Nanobody designs against a Chloroflexota CarD-like protein

The target is a CarD-like/TRCF RNAP-interacting domain-containing protein from unclassified Chloroflexota.

Target sequence: MTNKITIDLGDIYLVPNEKYDETHYHVVIVKSKDNWFLLVPLNSMEKLDHRLQDPACVLNPGEIPGLLKRKTQVTYKKSMLIKCNELLALIKSKDAKLITSTNGTTLEKIQQSITKSRKVPVEILDFYINNKMFA

Starting nanobody, numbered sequentially along the chain: QVQLQESGGGLVQAGGSLRLSCAASGSISSDTFLGWYRQAPGKQREFVAISQDGRNRYAGSVKGRFTISRDNAKNTVYLQMNSLEPEDTAVYYCNVVQGLPVYWGQGTQVTVSA

The predicted pose of the binder on its target:
């Protein structure tokens, strides 16, 4: 039996972020050659302190069918880098769960908008710059 | 599309200074990231400095010695490199990060002799 789990760009995981002790939906937006992933969290804008709001990427209800019910931002400040093996282990332990996937248009919007964020950490921007090798 | 042209590289003795320039063609907004990376032989390309809307950030290894600056009227980013060390020897690349793709220059060689 070959039960391989593949992690693809645009996949949305409910996954813990240990740095912030939070669990949120995260979109997989970049994959490195050595199997690291950049995951960016989604947050309802109504639930965020004004100081945490990031206008770089705002998604309207329905831009991810069945998931977004309210105006939602990508919170680039709280992005995470994770190895494939580590994410797979979280999936196996049921601490992370694949929920859905974005379409290409929404994925591209999220990927493009990171460069407009005034809150993206330099470490995350550096990973993005070095690993954005697609077409 | 953005085209980038670096200049100002060369050979310098340790403790010396160089100023790199990178001219960008095309329309560049002030909130676009303009930056410098470097690649030493046998190493991965590494972050040096980046500027966005007057906000400048540096790698720890160059902080206090290097200064990025930007002239938006000339679409040019500069890297002033002071107190150069042999470990700064690398090809220096400028880039523009304005969504995808990331635009890179062809690079300029900086060599710091002991």
């Amino acid at each position: 039996m070959t039960n391989k789990i593949t992690i693809d760009l645009g996949d949305i995981y409910l996954v813990p972020n240990e740095k912030y002790d939070e669990t949120h939906y995260h979109v997989v937006i970049v994959k490195s050659k050595d199997n690291w992933f950049l995951l960016v969290p989604l947050n309802s804008m109504e639930k965020l302190d004004h100081r945490l709001q990031d206008p770089a990427c705002v998604l309207n209800p329905g831009e991810i069918p069945g998931l977004l019910k309210r105006k939602t931002q990508v919170t680039y400040k709280k992005s995470m880098l994770i190895k494939c093996n580590e994410l797979l282990a979280l999936i196996k332990s049921k601490d992370a769960k694949l929920i859905t996937s974005t379409n290409g248009t929404t994925l591209e919007k999220i990927q493009q908008s990171i460069t407009k964020s005034r809150k993206v950490p330099v470490e995350i921007l550096d990973f993005y710059i070095n690993n954005k090798m697609f077409a | 599309q953005v085209q980038l042209q670096e200049s100002g590289g060369g050979l310098v003795q340790a403790g010396g200074s160089l100023r790199l320039s990178c001219a960008a063609s095309g329309s560049i907004s002030s909130d676009t990231f303009l930056g410098w990376y470097r690649q030493a032989p046998g190493k991965q390309r590494e972050f040096v400095a980046i500027s966005q809307d007057g906000r400048n950030r540096y790698a720890g290894s160059v902080k206090g010695r290097f200064t990025i600056s930007r002239d938006n009227a000339k679409n040019t980013v500069y890297l002033q490199m002071n107190s150069l060390e042999p470990e700064d020897t690398a090809v220096y690349y400028c880039n523009v990060v304005q969504g995808l793709p990331v635009y890179w220059g062809q690079g300029t060689q900086v060599t710091v002799s002991a």

Every structure and every verdict on binding here comes from computation, not measurement.

Design 1. Q: The nanobody's Phe33, in CDR1, rests against target Thr115 and Leu125. Its Arg57, in CDR2, hydrogen-bonds to the backbone of target Val120 and lies against Val122. For predicted binding, is the F33M, R57L variant an upgrade or a downgrade? A: A large predicted downgrade, so the starting design remains the baseline. No reliable bound structure emerges. Leucine cannot make arginine's hydrogen bond and methionine is more flexible than a ring, but either swap could be responsible.

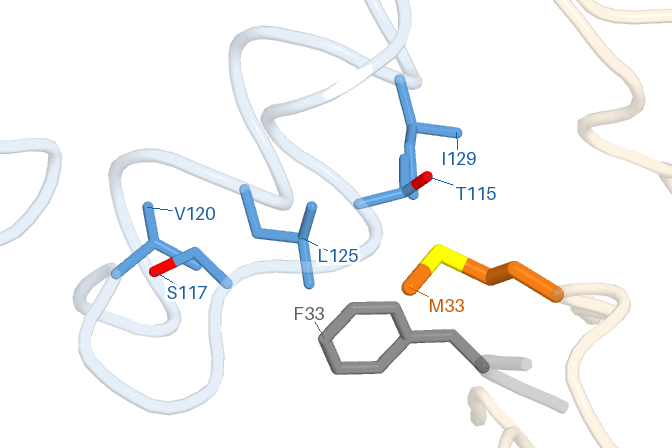
F33M beside target Thr115, Leu125 and Ile129, with the old side chain gray, the new one orange and target residues blue. Here and below, any dashes link polar atoms that lie close in one sampled model; a bond that most other predictions lack is treated as absent in the text.

Design 2. Q: In CDR2, Asp53 forms a salt bridge with target Arg118, and Arg55 hydrogen-bonds to that loop residue's backbone. Is the interaction likely to be reinforced by D53P and R55G? A: No, likely badly undermined, and the baseline stands. The complex cannot be modelled with confidence. Both polar side chains are gone, and rigid proline close to flexible glycine may also reshape CDR2.

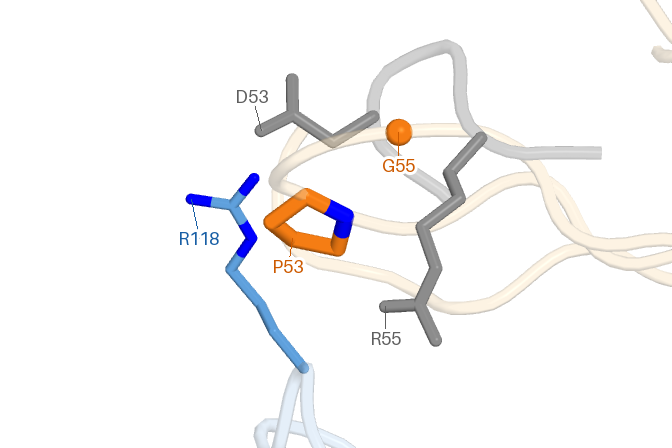
D53P and R55G with target Arg118.

Design 3. Q: CDR1's Asp31 only grazes target Thr115, while the nanobody's Arg57 holds target Val120 and Val122. Is the D31S, R57Y variant predicted to bind weaker than the baseline, or stronger? A: Probably neither; roughly equal, and the swaps are not kept. Ser31 is just as peripheral. Tyr57 loses the hydrogen bond but still covers Val122, and the nanobody's Tyr37, Phe47 and Ile50 gain contacts with target Asn130, Asp126 and Ile129, respectively. Extra packing may offset the missing bond.

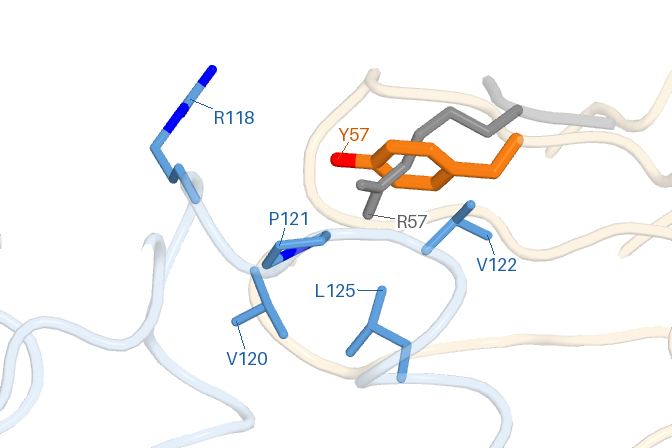
R57Y with target Val120, Val122 and Leu125.

Design 4. Q: The nanobody's Asn95, in CDR3, brushes target Ile129, and its Arg57 spans target Val120 and Val122. Is the R57K, N95S variant predicted to strengthen or weaken binding? A: Predicted to weaken it greatly, leaving no dependable pose and an unchanged baseline. Lysine keeps the positive charge, so charge at 57 does not suffice here. Arginine's flat tip, like tyrosine's ring, may suit this surface better, though N95S could also be the cause.

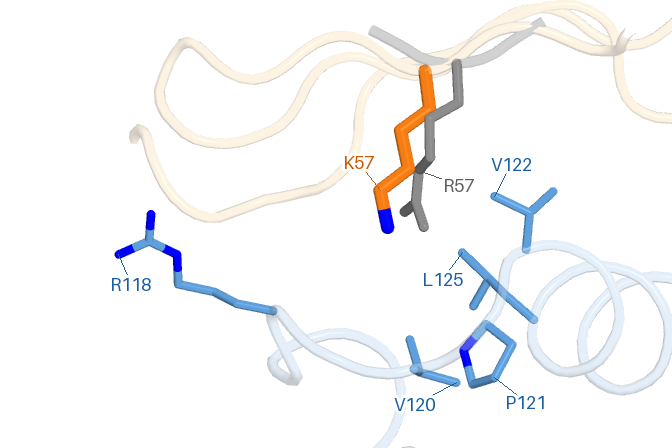
R57K with target Val120, Val122 and Leu125.

Design 5. Q: The nanobody's Asp31 skims target Thr115, and its Arg55 and Arg57 bond to the target backbone at Arg118 and Val120. Do D31Y, R55S and R57Y make an upgrade or a downgrade? A: A predicted downgrade, with an uncertain pose, so none is kept. Since R57Y is tolerated in design 3, suspicion falls on the bulky Tyr31, the short Ser55, or the loss of both backbone bonds at once.

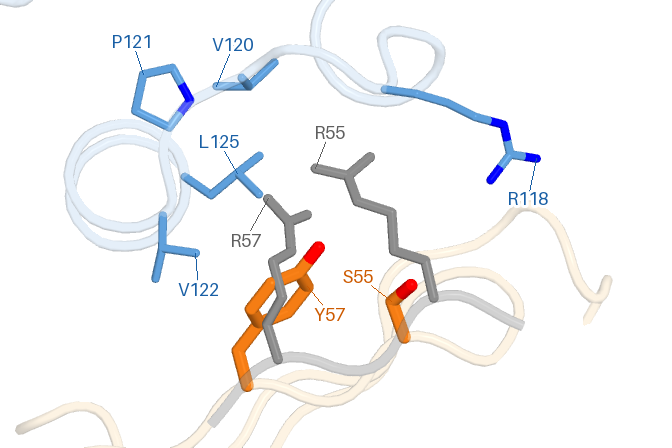
R57Y and R55S with target Arg118, Val120 and Val122.

Design 6. Q: The nanobody's Phe33 sits on target Thr115 and Leu125, its Asp53 pairs with target Arg118, and the backbone of its CDR3 Gly99 bonds to Thr115. Are F33W, D53Q and G99V likely to reinforce the interaction? A: No, they likely undermine it severely, and the baseline holds. The model finds no convincing placement. All three side chains grow, so crowding is plausible, and valine may resist a backbone shape that glycine allows.

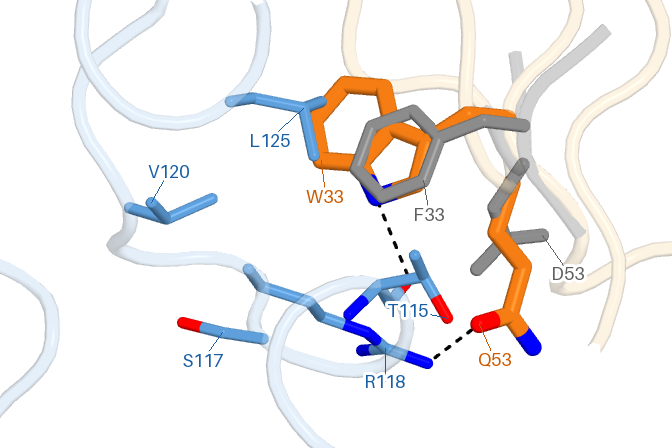
F33W and D53Q with target Thr115, Arg118 and Leu125.

Design 7. Q: With the nanobody's Phe33 on target Thr115 and Leu125, and its Arg55 bonded to the backbone of target Arg118, would the F33L, R55N variant be expected to bind weaker or stronger? A: Stronger, most likely, and it becomes the baseline. Leu33 keeps Thr115 and exchanges Leu125 for target Ile129. Asn55 only grazes Arg118, and the nanobody's Leu100 leaves target Tyr128. Leucine may fit better between the target's helices, or removing a positive charge near Arg118 may help; the two effects cannot be separated.

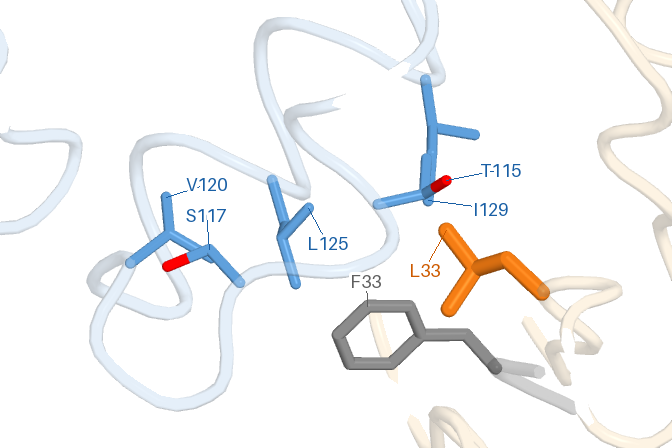
F33L with target Thr115, Leu125 and Ile129.

Design 8. Q: In this baseline, CDR3's Leu100 lies along target Glu108, Gln111 and Gln112, with a backbone bond to Lys132. Its neighbor Val102 meets target Ile129 and Lys132, and the nanobody's Arg57 still holds target Val120 and Val122. Are R57T, L100P and V102P predicted to strengthen or weaken binding? A: Predicted to weaken it sharply, so they are dropped. No trustworthy complex results. With Pro101, the swaps put three prolines in a row, which may distort CDR3, while threonine lacks arginine's reach.

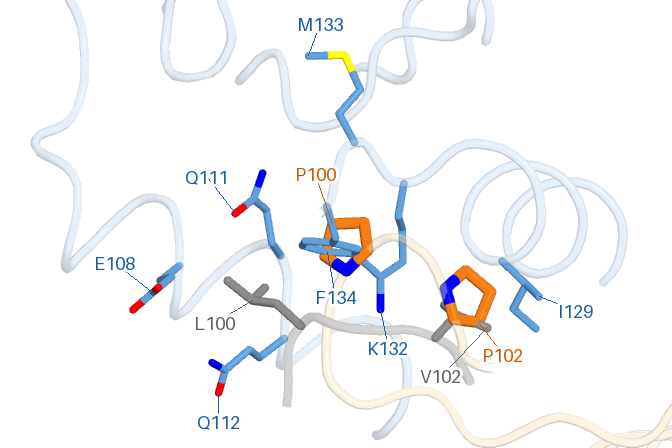
L100P and V102P laid onto the earlier design's pose, with target Glu108, Gln112, Ile129 and Lys132.

Design 9. Q: The nanobody's Gly99 now lightly touches target Gln112, Tyr128 and Lys132, beside Leu100 on the target's Glu108 helix. Is the G99R, L100F variant an upgrade or a downgrade? A: A predicted downgrade, and the baseline stays. Arg99 gains packing and a backbone bond with Gln112, and the nanobody's Gln98 and Pro101 pick up target Lys132 and Ala135. Yet Phe100 only skims Glu108, Gln112 and Lys132. The new contacts apparently fail to repay the loss of leucine's fit.

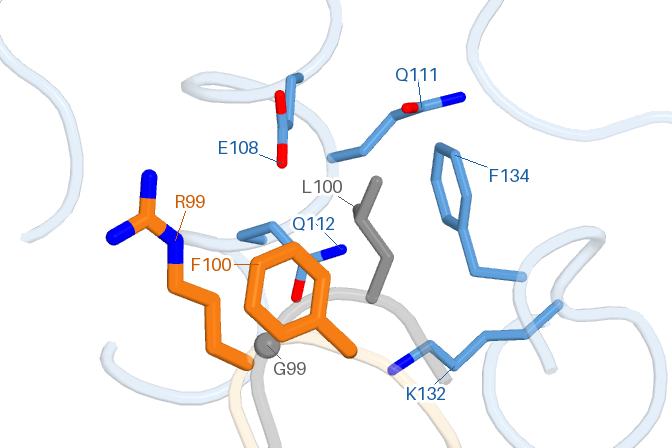
L100F and G99R with target Glu108, Gln111, Gln112 and Lys132.

Design 10. Q: CDR3's Val97 nestles against target Thr115 and Ile129, and Gly99 passes near target Gln112, Tyr128 and Lys132. Is the interaction likely to be reinforced by V97E and G99L? A: No, likely heavily undermined, and neither carries forward. The bound arrangement is unresolved. Burying glutamate's charge against isoleucine is probably costly, and a side chain at 99 may disturb the loop.

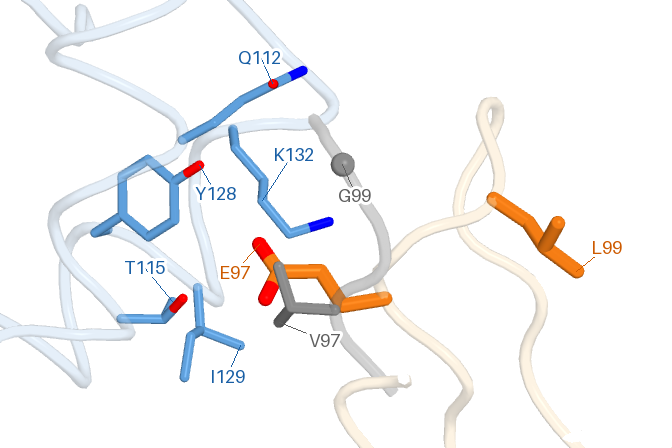
V97E and G99L with target Thr115, Tyr128 and Ile129.

Design 11. Q: CDR2's Gln52 hydrogen-bonds to the backbone of target Thr115 and Ser117, while CDR3's Pro101 brushes target Lys132. Is the Q52L, P101I variant predicted to bind weaker or stronger? A: Weaker, most likely, so the baseline is retained. Leu52 leans on target Lys116 and Ile101 makes no lasting contact. The nanobody's Asp31 gains a salt bridge and a backbone bond with Lys116, but these seem not to compensate. Leucine cannot satisfy the backbone groups exposed where the target's helix ends.

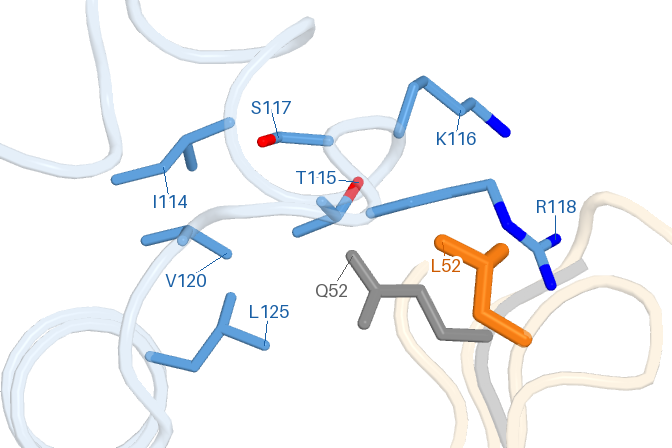
Q52L with target Thr115, Lys116 and Ser117.

Design 12. Q: The nanobody's Leu33 contacts target Thr115 and Ile129, while its Asn55 and Pro101 graze target Arg118 and Lys132, respectively. Are L33I, N55Q and P101A predicted to strengthen or weaken binding? A: Predicted to weaken it, and they are set aside. Ile33 touches Thr115 and Leu125, as phenylalanine does, and misses Ile129. Gln55 and Ala101 remain marginal. The side chain's branching at 33 may matter, although losing proline could also loosen CDR3.

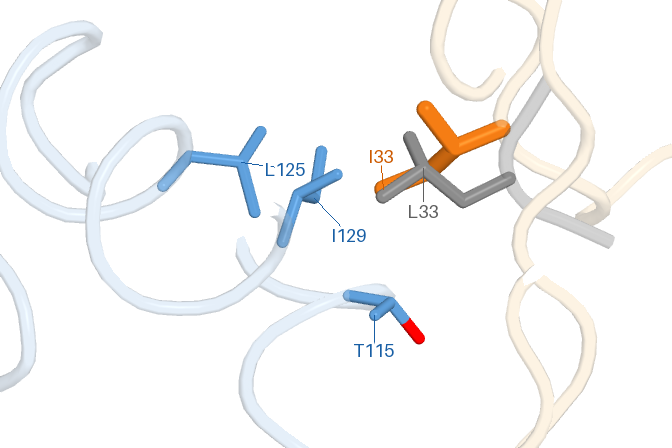
L33I with target Thr115, Leu125 and Ile129.

Design 13. Q: The nanobody's Asn55 sits at the edge of target Arg118, and its Arg57 bonds to target Val120 and covers Val122. Is the N55Y, R57L variant an upgrade or a downgrade? A: A steep predicted downgrade, with no credible pose, so the baseline stands. R57L also features in the large drop of design 1, which suggests leucine has too little reach here, though neither design tests it alone.

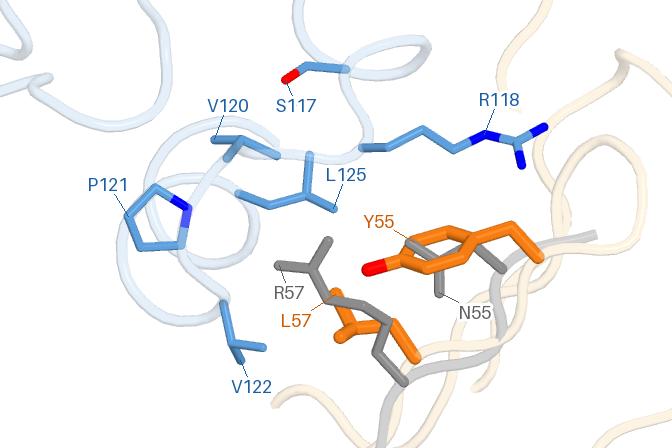
R57L and N55Y with target Arg118, Val120 and Val122.

Design 14. Q: The nanobody's Arg57 engages target Val120 and Val122, its Leu100 target Glu108, Gln111, Gln112 and Lys132, and its Val102 target Ile129 and Lys132. Are R57S, L100M and V102S likely to reinforce the interaction? A: No, they likely undermine it greatly and are discarded. The modelled placement is unreliable. Two small polar serines probably leave hydrophobic target surface uncovered on both sides of the site, obscuring any effect of methionine.

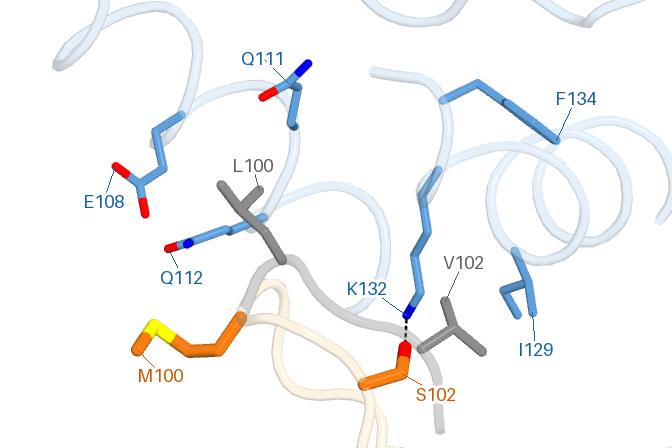
L100M and V102S with target Gln112, Ile129 and Lys132.

Design 15. Q: In CDR2, Asn55 makes only glancing contact with target Arg118, and Asn56 has no steady partner. Would the N55L, N56L variant be expected to bind weaker or stronger? A: Stronger, most likely, making it the new baseline. Leu55 settles against Arg118, plausibly along the hydrocarbon part of its side chain. The nanobody's Tyr37 and Pro101 also gain target Asn130 and Ala135. Leu56 stays clear of the target, so Leu55 offers the more direct explanation, though an effect of Leu56 on loop shape remains possible.

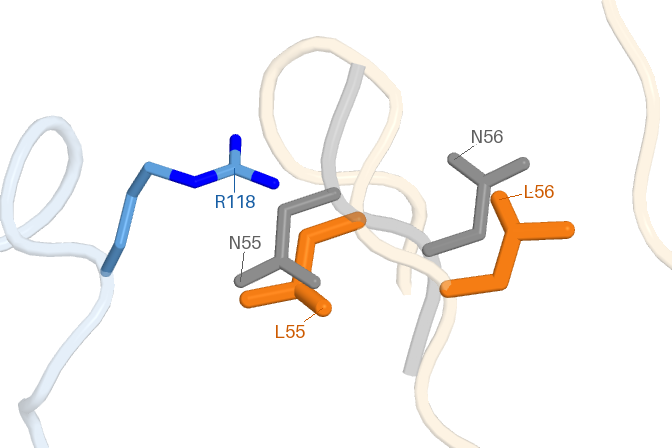
N55L and N56L with target Arg118.

Design 16. Q: In this baseline, the nanobody's Ser29 has no steady target contact, Asp31 forms a salt bridge with target Lys116, and Asp53 makes a backbone hydrogen bond with target Arg118. Are S29D, D31I and D53A predicted to strengthen or weaken binding? A: Predicted to strengthen it, and all three carry forward. Neither Asp29 nor Ile31 holds the target, but Ala53 keeps the backbone bond and packs against Lys116. The nanobody's Thr32 now bonds to target Thr115, and its Gln52 and Arg57 reach target Leu125, while its Tyr37 and Val97 lose Asn130 and Ile129, respectively. A small residue at 53 may let the loops seat more snugly, outweighing the lost salt bridge.

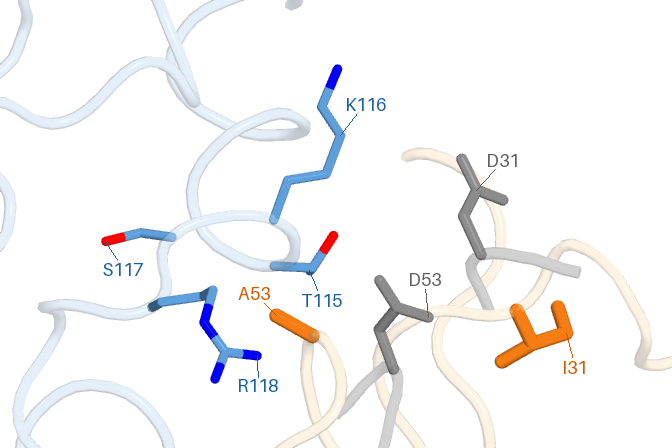
D53A and D31I with target Thr115, Lys116 and Arg118.

Design 16 is the best overall, with a confidently modelled interface and far stronger predicted binding than the start. It carries S29D, D31I, F33L, D53A, R55L and N56L.

Final sequence: QVQLQESGGGLVQAGGSLRLSCAASGSIDSITLLGWYRQAPGKQREFVAISQAGLLRYAGSVKGRFTISRDNAKNTVYLQMNSLEPEDTAVYYCNVVQGLPVYWGQGTQVTVSA

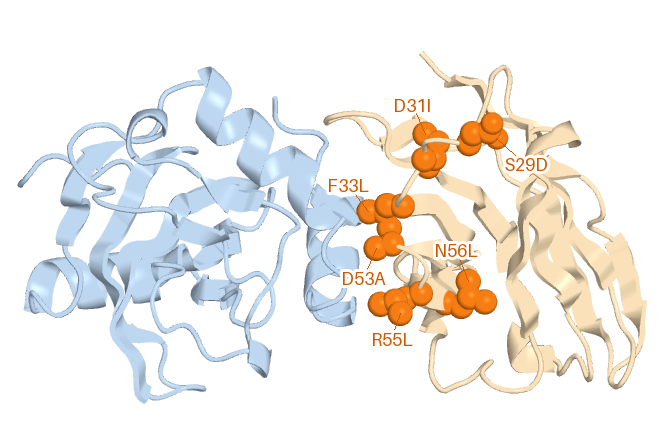
The whole final complex, with the target pale blue, the nanobody pale orange and the side chains that differ from the start as orange spheres.

What does this target want from a binder? The predictions favor hydrophobic cover for its helices. The nanobody's Leu33 meets target Thr115, Tyr128 and Ile129, and its Tyr37, Ile50, Val102 and Trp104 also gather around Ile129. Its Phe47 covers target Val122, and its Leu100 lies along target Glu108, Gln111 and Gln112.

Around that core, they favor uncharged hydrogen-bonding side chains or a long reach to the target's backbone. The nanobody's Gln52 bonds to the backbone of target Thr115 and Ser117, its Thr32 to Thr115, and its Tyr37 to Asp126. Position 57 suits arginine, which bonds to target Val120 while covering Val122 and Leu125; tyrosine is the only replacement seen without a predicted loss. Beside target Lys116 and Arg118, small Ala53 and nonpolar Leu55 serve well, and the starting salt bridge appears dispensable.

The predictions disfavor designs that shorten the nanobody's residue 57, replace Gln52, Gly99 or Leu100, put a charge at 97, add prolines to the contact loops, or use methionine, tryptophan or isoleucine at 33. Every swap comes in combination with others, so these preferences for single positions remain inferences.